# Shaping a minibinder against an ASCH domain

The binder covers a largely helical surface on an ASCH domain-containing protein from Candidatus Moranbacteria. One part of this surface is polar, while the other offers hydrophobic side chains bordered by charged ones.

Target sequence: MNTITFPKNEWDDIKLRLKNKKTVCTLRVDDEYGKYKTGDVLKTEWDLNVKIISVNKVSGGIDGLKKDYEFFDKLTEEMIQDLTSYEKIEIITLEAA

Starting binder, 90 residues: MEKPFYGKNLEEYEEAVRSMVAILREEKRESRSPDMKEFLSDLIKLLSSGEPVRESDIKDLFRRYYGRMSKKDKREMISIFLSVFNRLYE

In silico complex, binder last:
């Protein structure tokens, strides 16, 4: 079984959402792009398994990011500009397995 | 009466702030980036001001620091930014 890791600042929020049976939305860019597929069951660092329920490869710059990224309206303009400049960006949605 | 803190009453907001500040203090202690430490210190100060924080205040702080960061640290800042919103405004 493959693993998935998250930035430590996200750990408590992600664990709380998974405990409450909510989905988690996270970004993967550049060298972290393409590591996961829909249906993958992955081990976290918390003895908890997650399942990838979608992988959306962002295209179309700002319009694509706005369409596919749940938190687009929260981002600052500079963050949006930087995200649309990555060569490889995908949005992963997952849930507790 | 409508909730003034983006869907929270005052007690819920203060609990969310305490939880977030504890996480940010740990992130600050673990970071080896001086710019990230400075950013986290200011974010902790903003959240701990004793007054409810507005979305615009948070965005202004991130705008002040974001351009100074490395590519790796910018990705971390976006993660922190979204974590703040998940805890305070959700």
């Amino acid at each position: 079984m493959n693993t998935i890791t998250f930035p430590k600042n996200e750990w408590d929020d992600i664990k709380l959402r998974l405990k409450n049976k909510k989905t988690v939305c996270t970004l993967r860019v550049d060298d972290e792009y393409g590591k996961y597929k829909t249906g993958d069951v992955l081990k976290t660092e918390w003895d908890l398994n997650v399942k990838i329920i979608s992988v959306n490869k962002v295209s179309g710059g700002i319009d694509g990011l706005k369409k596919d990224y749940e938190f687009f309206d929260k981002l600052t303009e500079e963050m949006i500009q930087d995200l649309t400049s990555y060569e490889k960006i995908e949005i992963i949605t997952l849930e507790a397995a | 009466m409508e909730k003034p803190f983006y869907g929270k009453n005052l007690e819920e907001y203060e609990e969310a702030v305490r939880s977030m500040v504890a996480i940010l203090r740990e992130e600050k202690r673990e970071s080896r980036s001086p710019d990230m430490k400075e950013f986290l210190s200011d974010l902790i100060k903003l959240l701990s001001s004793g007054e409810p924080v507005r979305e615009s205040d948070i965005k202004d702080l991130f705008r002040r620091y974001y351009g100074r960061m490395s590519k790796k640290d910018k990705r971390e800042m976006i993660s922190i930014f979204l974590s703040v919103f998940n805890r305070l405004y959700e």

The polar patch includes target N9, E10 and D13, and the hydrophobic patch includes target M79 and L83. Binder helix 4 spans both, flanked by helices 1 and 3. Nothing here is measured: every structure and outcome is a computed prediction. Each round applies one or more swaps to the running best.

## 1. S83T

Binder S83, on helix 4, grazes target N9 and D13. Does S83T make a better or a worse binder?

Prediction: A far better binder, and the new running best. T83 hydrogen-bonds to target N9, as does the backbone of binder S79, while binder E90 moves its salt bridge from target R17 to target K74. Threonine's extra methyl may hold the hydroxyl in a useful orientation.

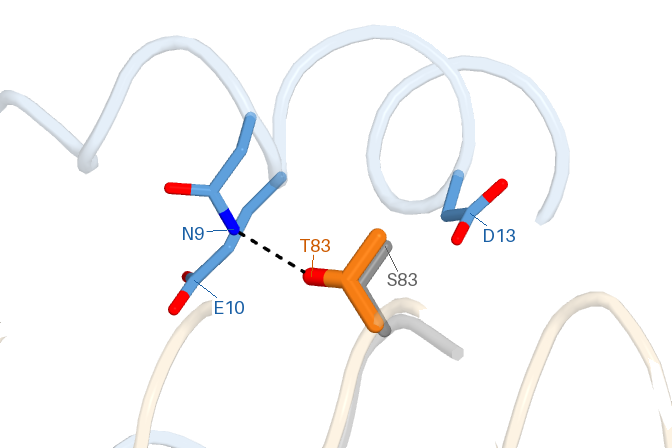
S83T beside target N9, E10 and D13, with the old side chain gray, the new one orange and target residues blue. In every panel, a dashed line is a polar contact in that particular model; the discussion ignores those that don't recur across predictions.

## 2. I23M/Y66W

Binder I23, on helix 1, touches target N9. Binder Y66, on helix 3, lies against target E78, M79 and D82, hydrogen-bonding to D82. Would binding be better or worse after I23M/Y66W?

Prediction: Far worse, so both swaps are dropped. No reliable binding arrangement emerges. Tryptophan may be too bulky here, though methionine could share the blame.

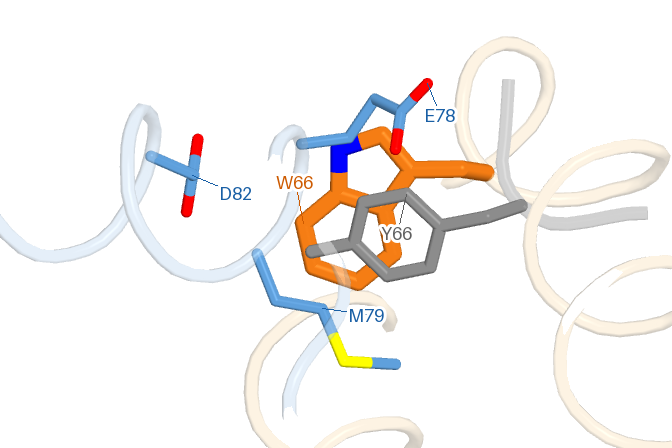
Y66W beside target E78, M79 and D82.

## 3. Y66F/K71R

Binder Y66 offers its hydroxyl to target D82, and binder K71, on helix 4, rests on target Y86. Does the Y66F/K71R variant lose predicted affinity?

Prediction: No, it gains affinity and becomes the running best. F66 keeps the ring's packing without the hydrogen bond, and R71 hydrogen-bonds to target S85 and Y86. Binder K74 now touches target D82 without a salt bridge. Arginine's extra donors may outweigh these losses, but neither swap is tested alone.

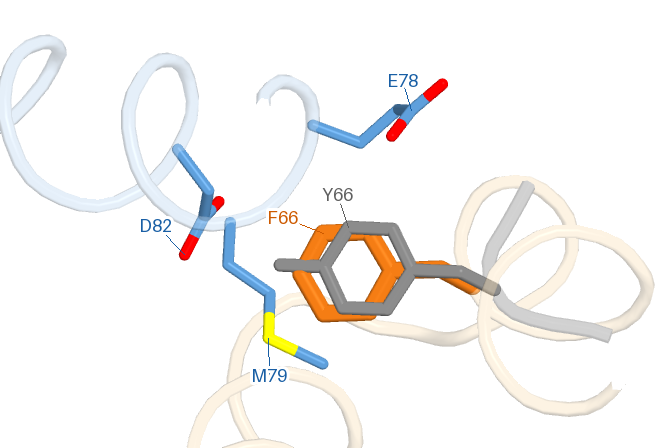
Y66F beside target E78, M79 and D82.

## 4. E90D

Binder E90, at the chain's end, forms a salt bridge with target K74. Is the binder better or worse with E90D?

Prediction: Neither; it stays comparable, and the running best stands. D90 keeps the bridge, suggesting that either acid can reach.

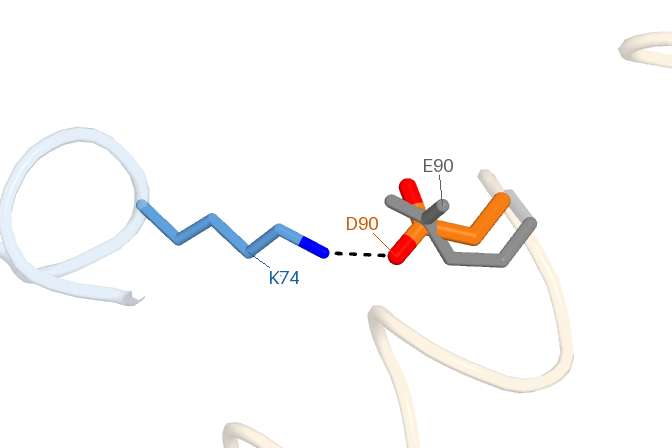
E90D beside target K74.

## 5. F66L/R87W

Binder F66 covers target E78, M79 and D82, while binder R87, on helix 4, salt-bridges to target D13. Would F66L/R87W bind better or worse?

Prediction: Far worse, and the pair is discarded. The binder's placement becomes uncertain. Losing either the flat ring or the charge pair could be responsible.

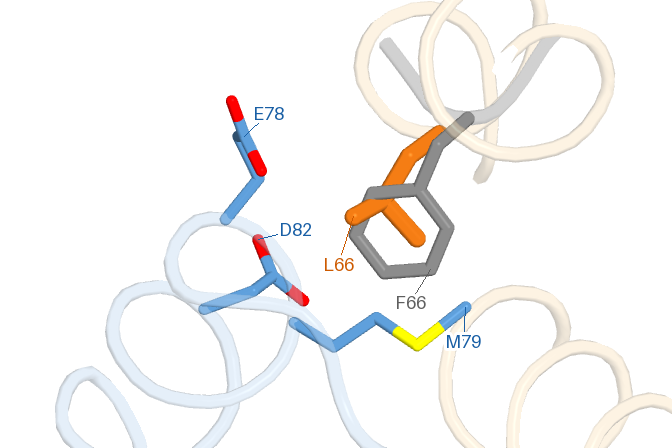
F66L beside target E78, M79 and D82.

## 6. P52I/F81H/L82T/E90D

On binder helix 4, F81 touches target K74, L75 and M79, and L82 touches target F71 and L75. Binder E90 pairs with target K74, while binder P52, in a loop, has no lasting contact. Does P52I/F81H/L82T/E90D cost predicted affinity?

Prediction: No, affinity is preserved, though the swaps are not kept. H81 hydrogen-bonds to the backbone of target K74 and still touches M79. T82 retains only target F71, and neither I52 nor D90 holds a contact. The new bond may offset lost packing.

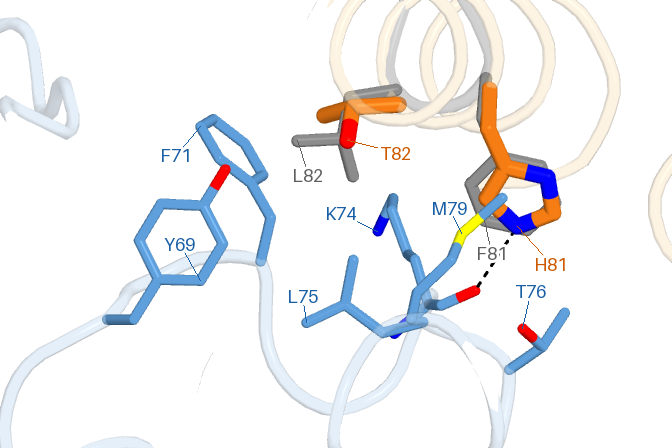
F81H/L82T among target F71, K74, L75 and M79.

## 7. R32E

Binder R32 sits in a loop with no regular target partner. Does R32E give a better or a worse binder?

Prediction: Neither, so R32 stays. E32 also finds no partner, which probably explains why reversing the charge matters so little.

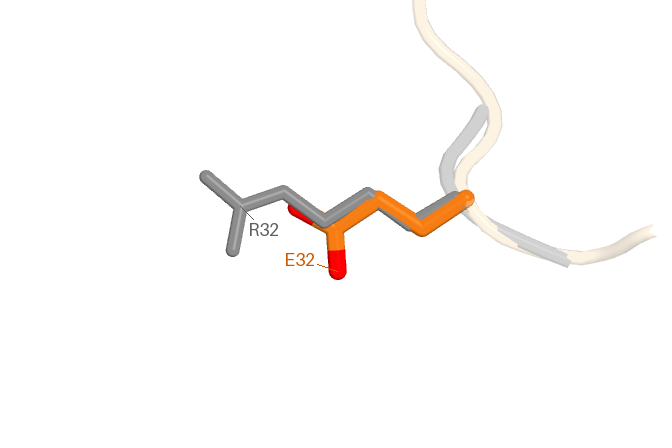
R32E, with no target residue near enough to draw.

## 8. K45E/E90D

Binder K45, on helix 2, makes no persistent target contact, and binder E90 bridges to target K74. Would binding be better or worse after K45E/E90D?

Prediction: Neither, it should be similar, and the running best is unchanged. D90 keeps the bridge, and binder R71 gains one to target D82 without evident benefit. E45 stays out of the interface.

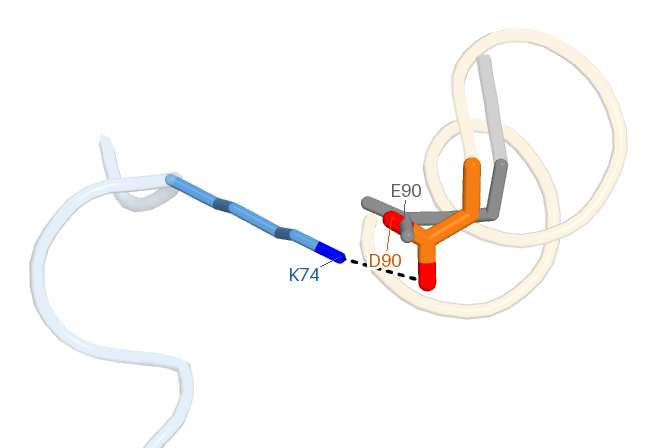
E90D near target K74.

## 9. E27N/F62V/F81H/E90D

Binder E27, on helix 1, brushes target K8 and N9, and binder F62, on helix 3, touches target M79. Binder F81 lies against target K74, L75 and M79, and binder E90 pairs with that same lysine. Does E27N/F62V/F81H/E90D lose predicted affinity?

Prediction: No, it gains affinity, and all four swaps enter the running best. N27 hydrogen-bonds to target N9, V62 touches target T76 and M79, and H81 bonds to the backbone of target K74. D90 keeps its bridge, and binder R71 adds one to target D82. The new polar bonds plausibly help, but no single swap can be credited.

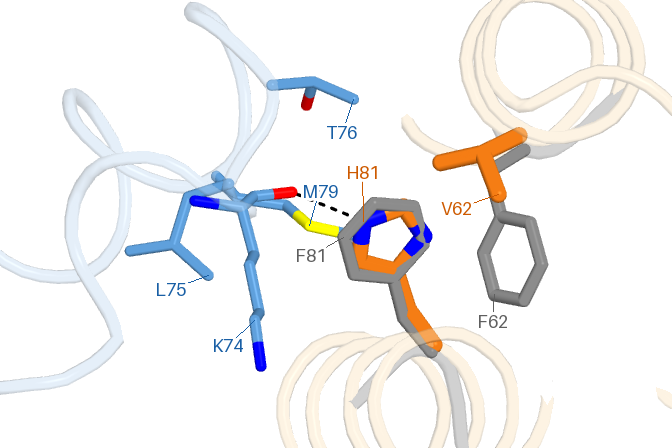
F62V/F81H among target K74, L75, T76 and M79.

## 10. S79N

Binder S79, on helix 4, hydrogen-bonds to target N9 and E10 through its hydroxyl, and to N9 through its backbone. Does S79N make a better or a worse binder?

Prediction: A far worse binder, so serine stays. Only the backbone bond survives, and binder N27 also loses its bond to target N9. The larger amide probably cannot fit the hydroxyl's place in this network.

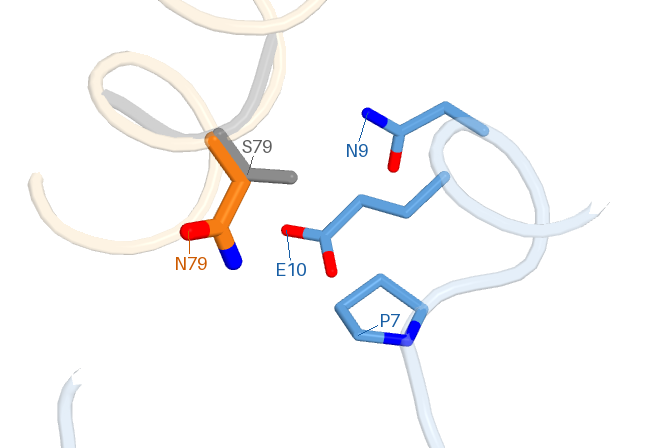
S79N beside target P7, N9 and E10.

## 11. R63S

Binder R63, on helix 3, salt-bridges to target E78. Would the binder bind better or worse after R63S?

Prediction: Neither, it should be similar, and R63 is retained. S63 hydrogen-bonds to target E78, so a neutral polar partner appears sufficient.

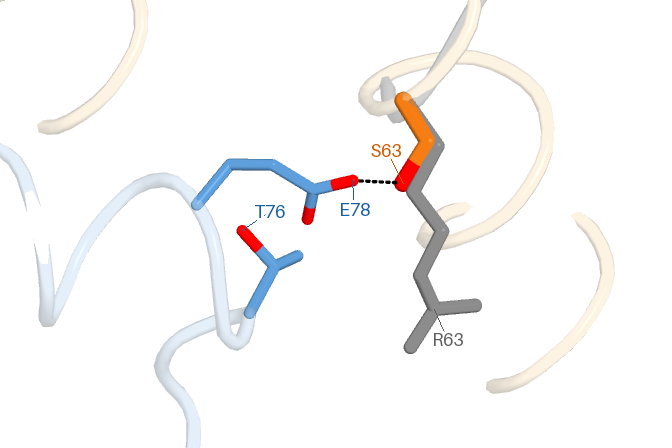
R63S beside target T76 and E78.

## 12. I23A/F66G/R71M/S79T

Binder I23 touches target N9, and binder F66 covers target E78, M79 and D82. Binder R71 engages target D82, S85 and Y86, while binder S79 bonds to target N9 and E10. Does I23A/F66G/R71M/S79T lose predicted affinity?

Prediction: Yes, much affinity is lost, and the variant is set aside. Its docking is too uncertain to read. Glycine removes the ring and may loosen helix 3, and methionine cannot make arginine's polar bonds, but any of the swaps could contribute.

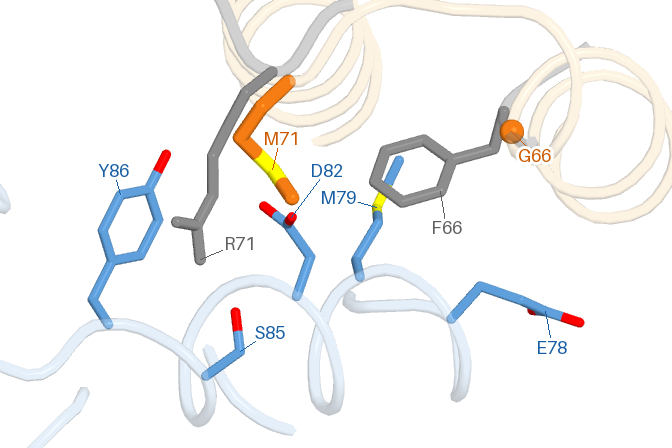
F66G/R71M overlaid on the earlier design's pose, near target E78, M79, D82, S85 and Y86.

## 13. E30S/R63V/R71N/R75K

Binder E30 (helix 1), R63 and R71 salt-bridge to target K8, E78 and D82, respectively. Binder R75, on helix 4, leans on target Y86. Is E30S/R63V/R71N/R75K a better or a worse binder?

Prediction: Far worse, and nothing carries forward. All three bridges vanish, N71 only skims target Y86, and K75 shifts to target V29. Since round 11 tolerates losing the bridge at binder position 63, the other losses, or their sum, probably matter more.

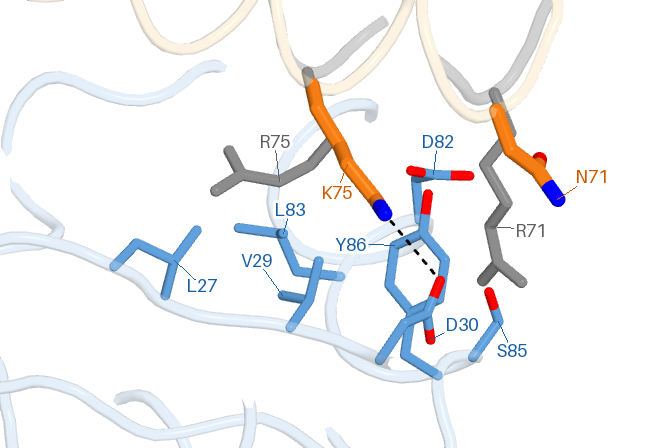
R71N/R75K among target V29, D82, S85 and Y86.

## 14. N27V/E30R/K59Y/F66I

Binder N27 bonds to target N9, and binder E30 pairs with target K8. On binder helix 3, K59 touches target T76, and F66 covers target E78, M79 and D82. Would N27V/E30R/K59Y/F66I bind better or worse?

Prediction: Far worse, so the running best holds. No dependable complex emerges. Possible causes include a lost hydrogen bond, repulsion from target K8 and a branched side chain replacing the ring.

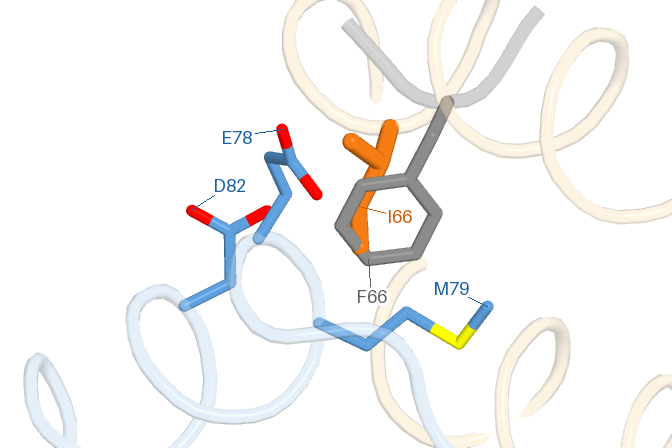
F66I beside target E78, M79 and D82.

## 15. N27E/F66Y/R71K/T83A

Binder N27 and T83 both bond to target N9. Binder F66 lies on target E78, M79 and D82, and binder R71 engages target D82, S85 and Y86. Does N27E/F66Y/R71K/T83A lose predicted affinity?

Prediction: Yes, a great deal, and it is dropped. E27 still bonds to target N9, but A83 merely touches it. Y66 bonds to target D82, and K71 turns to target D30 while still touching Y86. Reversing round 3 and removing the threonine from round 1 probably undoes their gains.

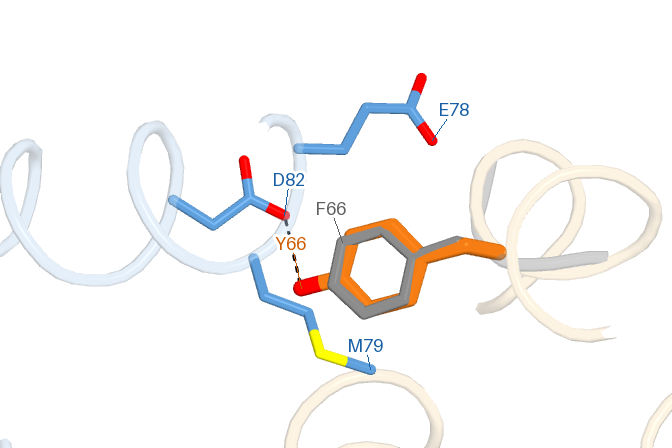
F66Y beside target E78, M79 and D82.

## 16. R75Y/I78N/S79G/N86G

Along binder helix 4, R75 touches target Y86, I78 sits on target M79 and L83, S79 bonds to target N9 and E10, and N86 bonds to target K74. Does R75Y/I78N/S79G/N86G give a better or a worse binder?

Prediction: A far worse binder, which is not kept. It cannot be placed with confidence. Asparagine likely suits the hydrophobic patch poorly, and two glycines may destabilize the helix while removing side-chain hydrogen bonds.

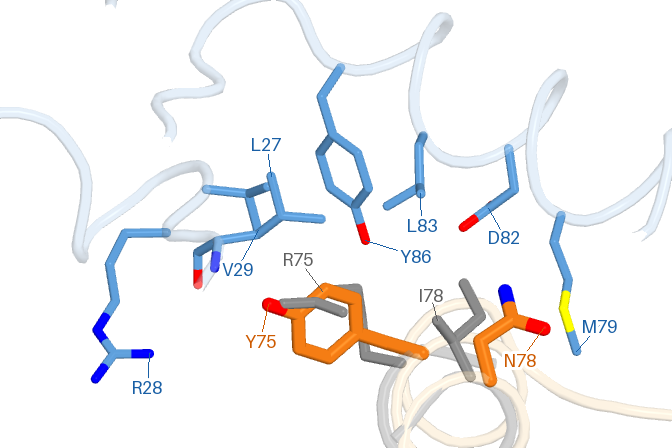
R75Y/I78N overlaid on the earlier design's pose, near target V29, M79, L83 and Y86.

## 17. G67N

Binder G67, on helix 3, has no consistent target contact. Would binding be better or worse after G67N?

Prediction: Neither, it should be similar, and glycine remains. N67 only grazes target E78, probably too lightly to matter. Binder R71 loses its bridge to target D82 at no apparent cost.

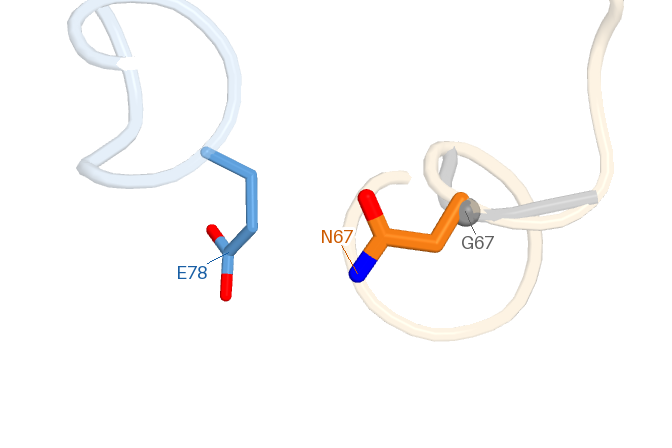
G67N beside target E78.

## 18. K74E/R87K

Binder K74, on helix 4, rests against target D82, and binder R87 salt-bridges to target D13. Does K74E/R87K lose predicted affinity?

Prediction: Yes, affinity falls sharply, and both swaps are rejected. No trustworthy arrangement is found. E74 may repel target D82, and lysine may replace arginine poorly, but the effects cannot be separated.

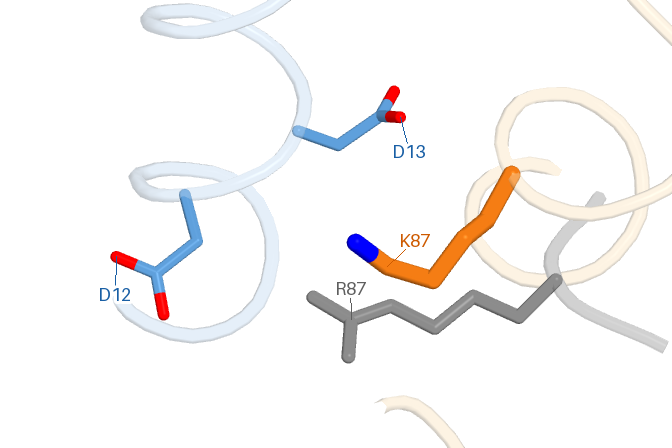
R87K beside target D12 and D13.

## What this target wants from a binder

The overall best comes from round 9 and is predicted to bind far better than the start. It carries E27N/F62V/Y66F/K71R/F81H/S83T/E90D.

Final sequence: MEKPFYGKNLEEYEEAVRSMVAILRENKRESRSPDMKEFLSDLIKLLSSGEPVRESDIKDLVRRYFGRMSRKDKREMISIHLTVFNRLYD

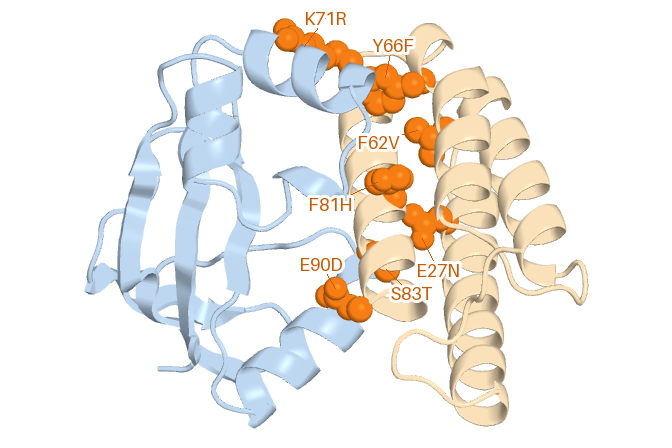
The final complex, with the target pale blue, the binder pale orange and side chains that differ from the start as orange spheres.

The predictions most clearly favor small hydroxyl side chains at the polar patch: serine at binder position 79, facing target N9 and E10, and threonine at binder position 83, facing N9. Single swaps support both choices. Binder N27 joins the same network.

The other preferences rest on combined swaps and are less certain. Around target M79, the predictions favor binder F66 and a hydrophobic I78, with V62 alongside and H81 bonding to the target's backbone. They also favor complementary charges: binder R71 and K74 near target D82, binder R87 near target D13, and binder E30 near target K8.

Binder positions 32, 45, 63, 67 and 90 tolerate at least some change. The predictions argue against asparagine at binder position 79 and, more tentatively, against tryptophan or nonaromatic residues at 66, glycines in helix 4, and an acid facing target D82.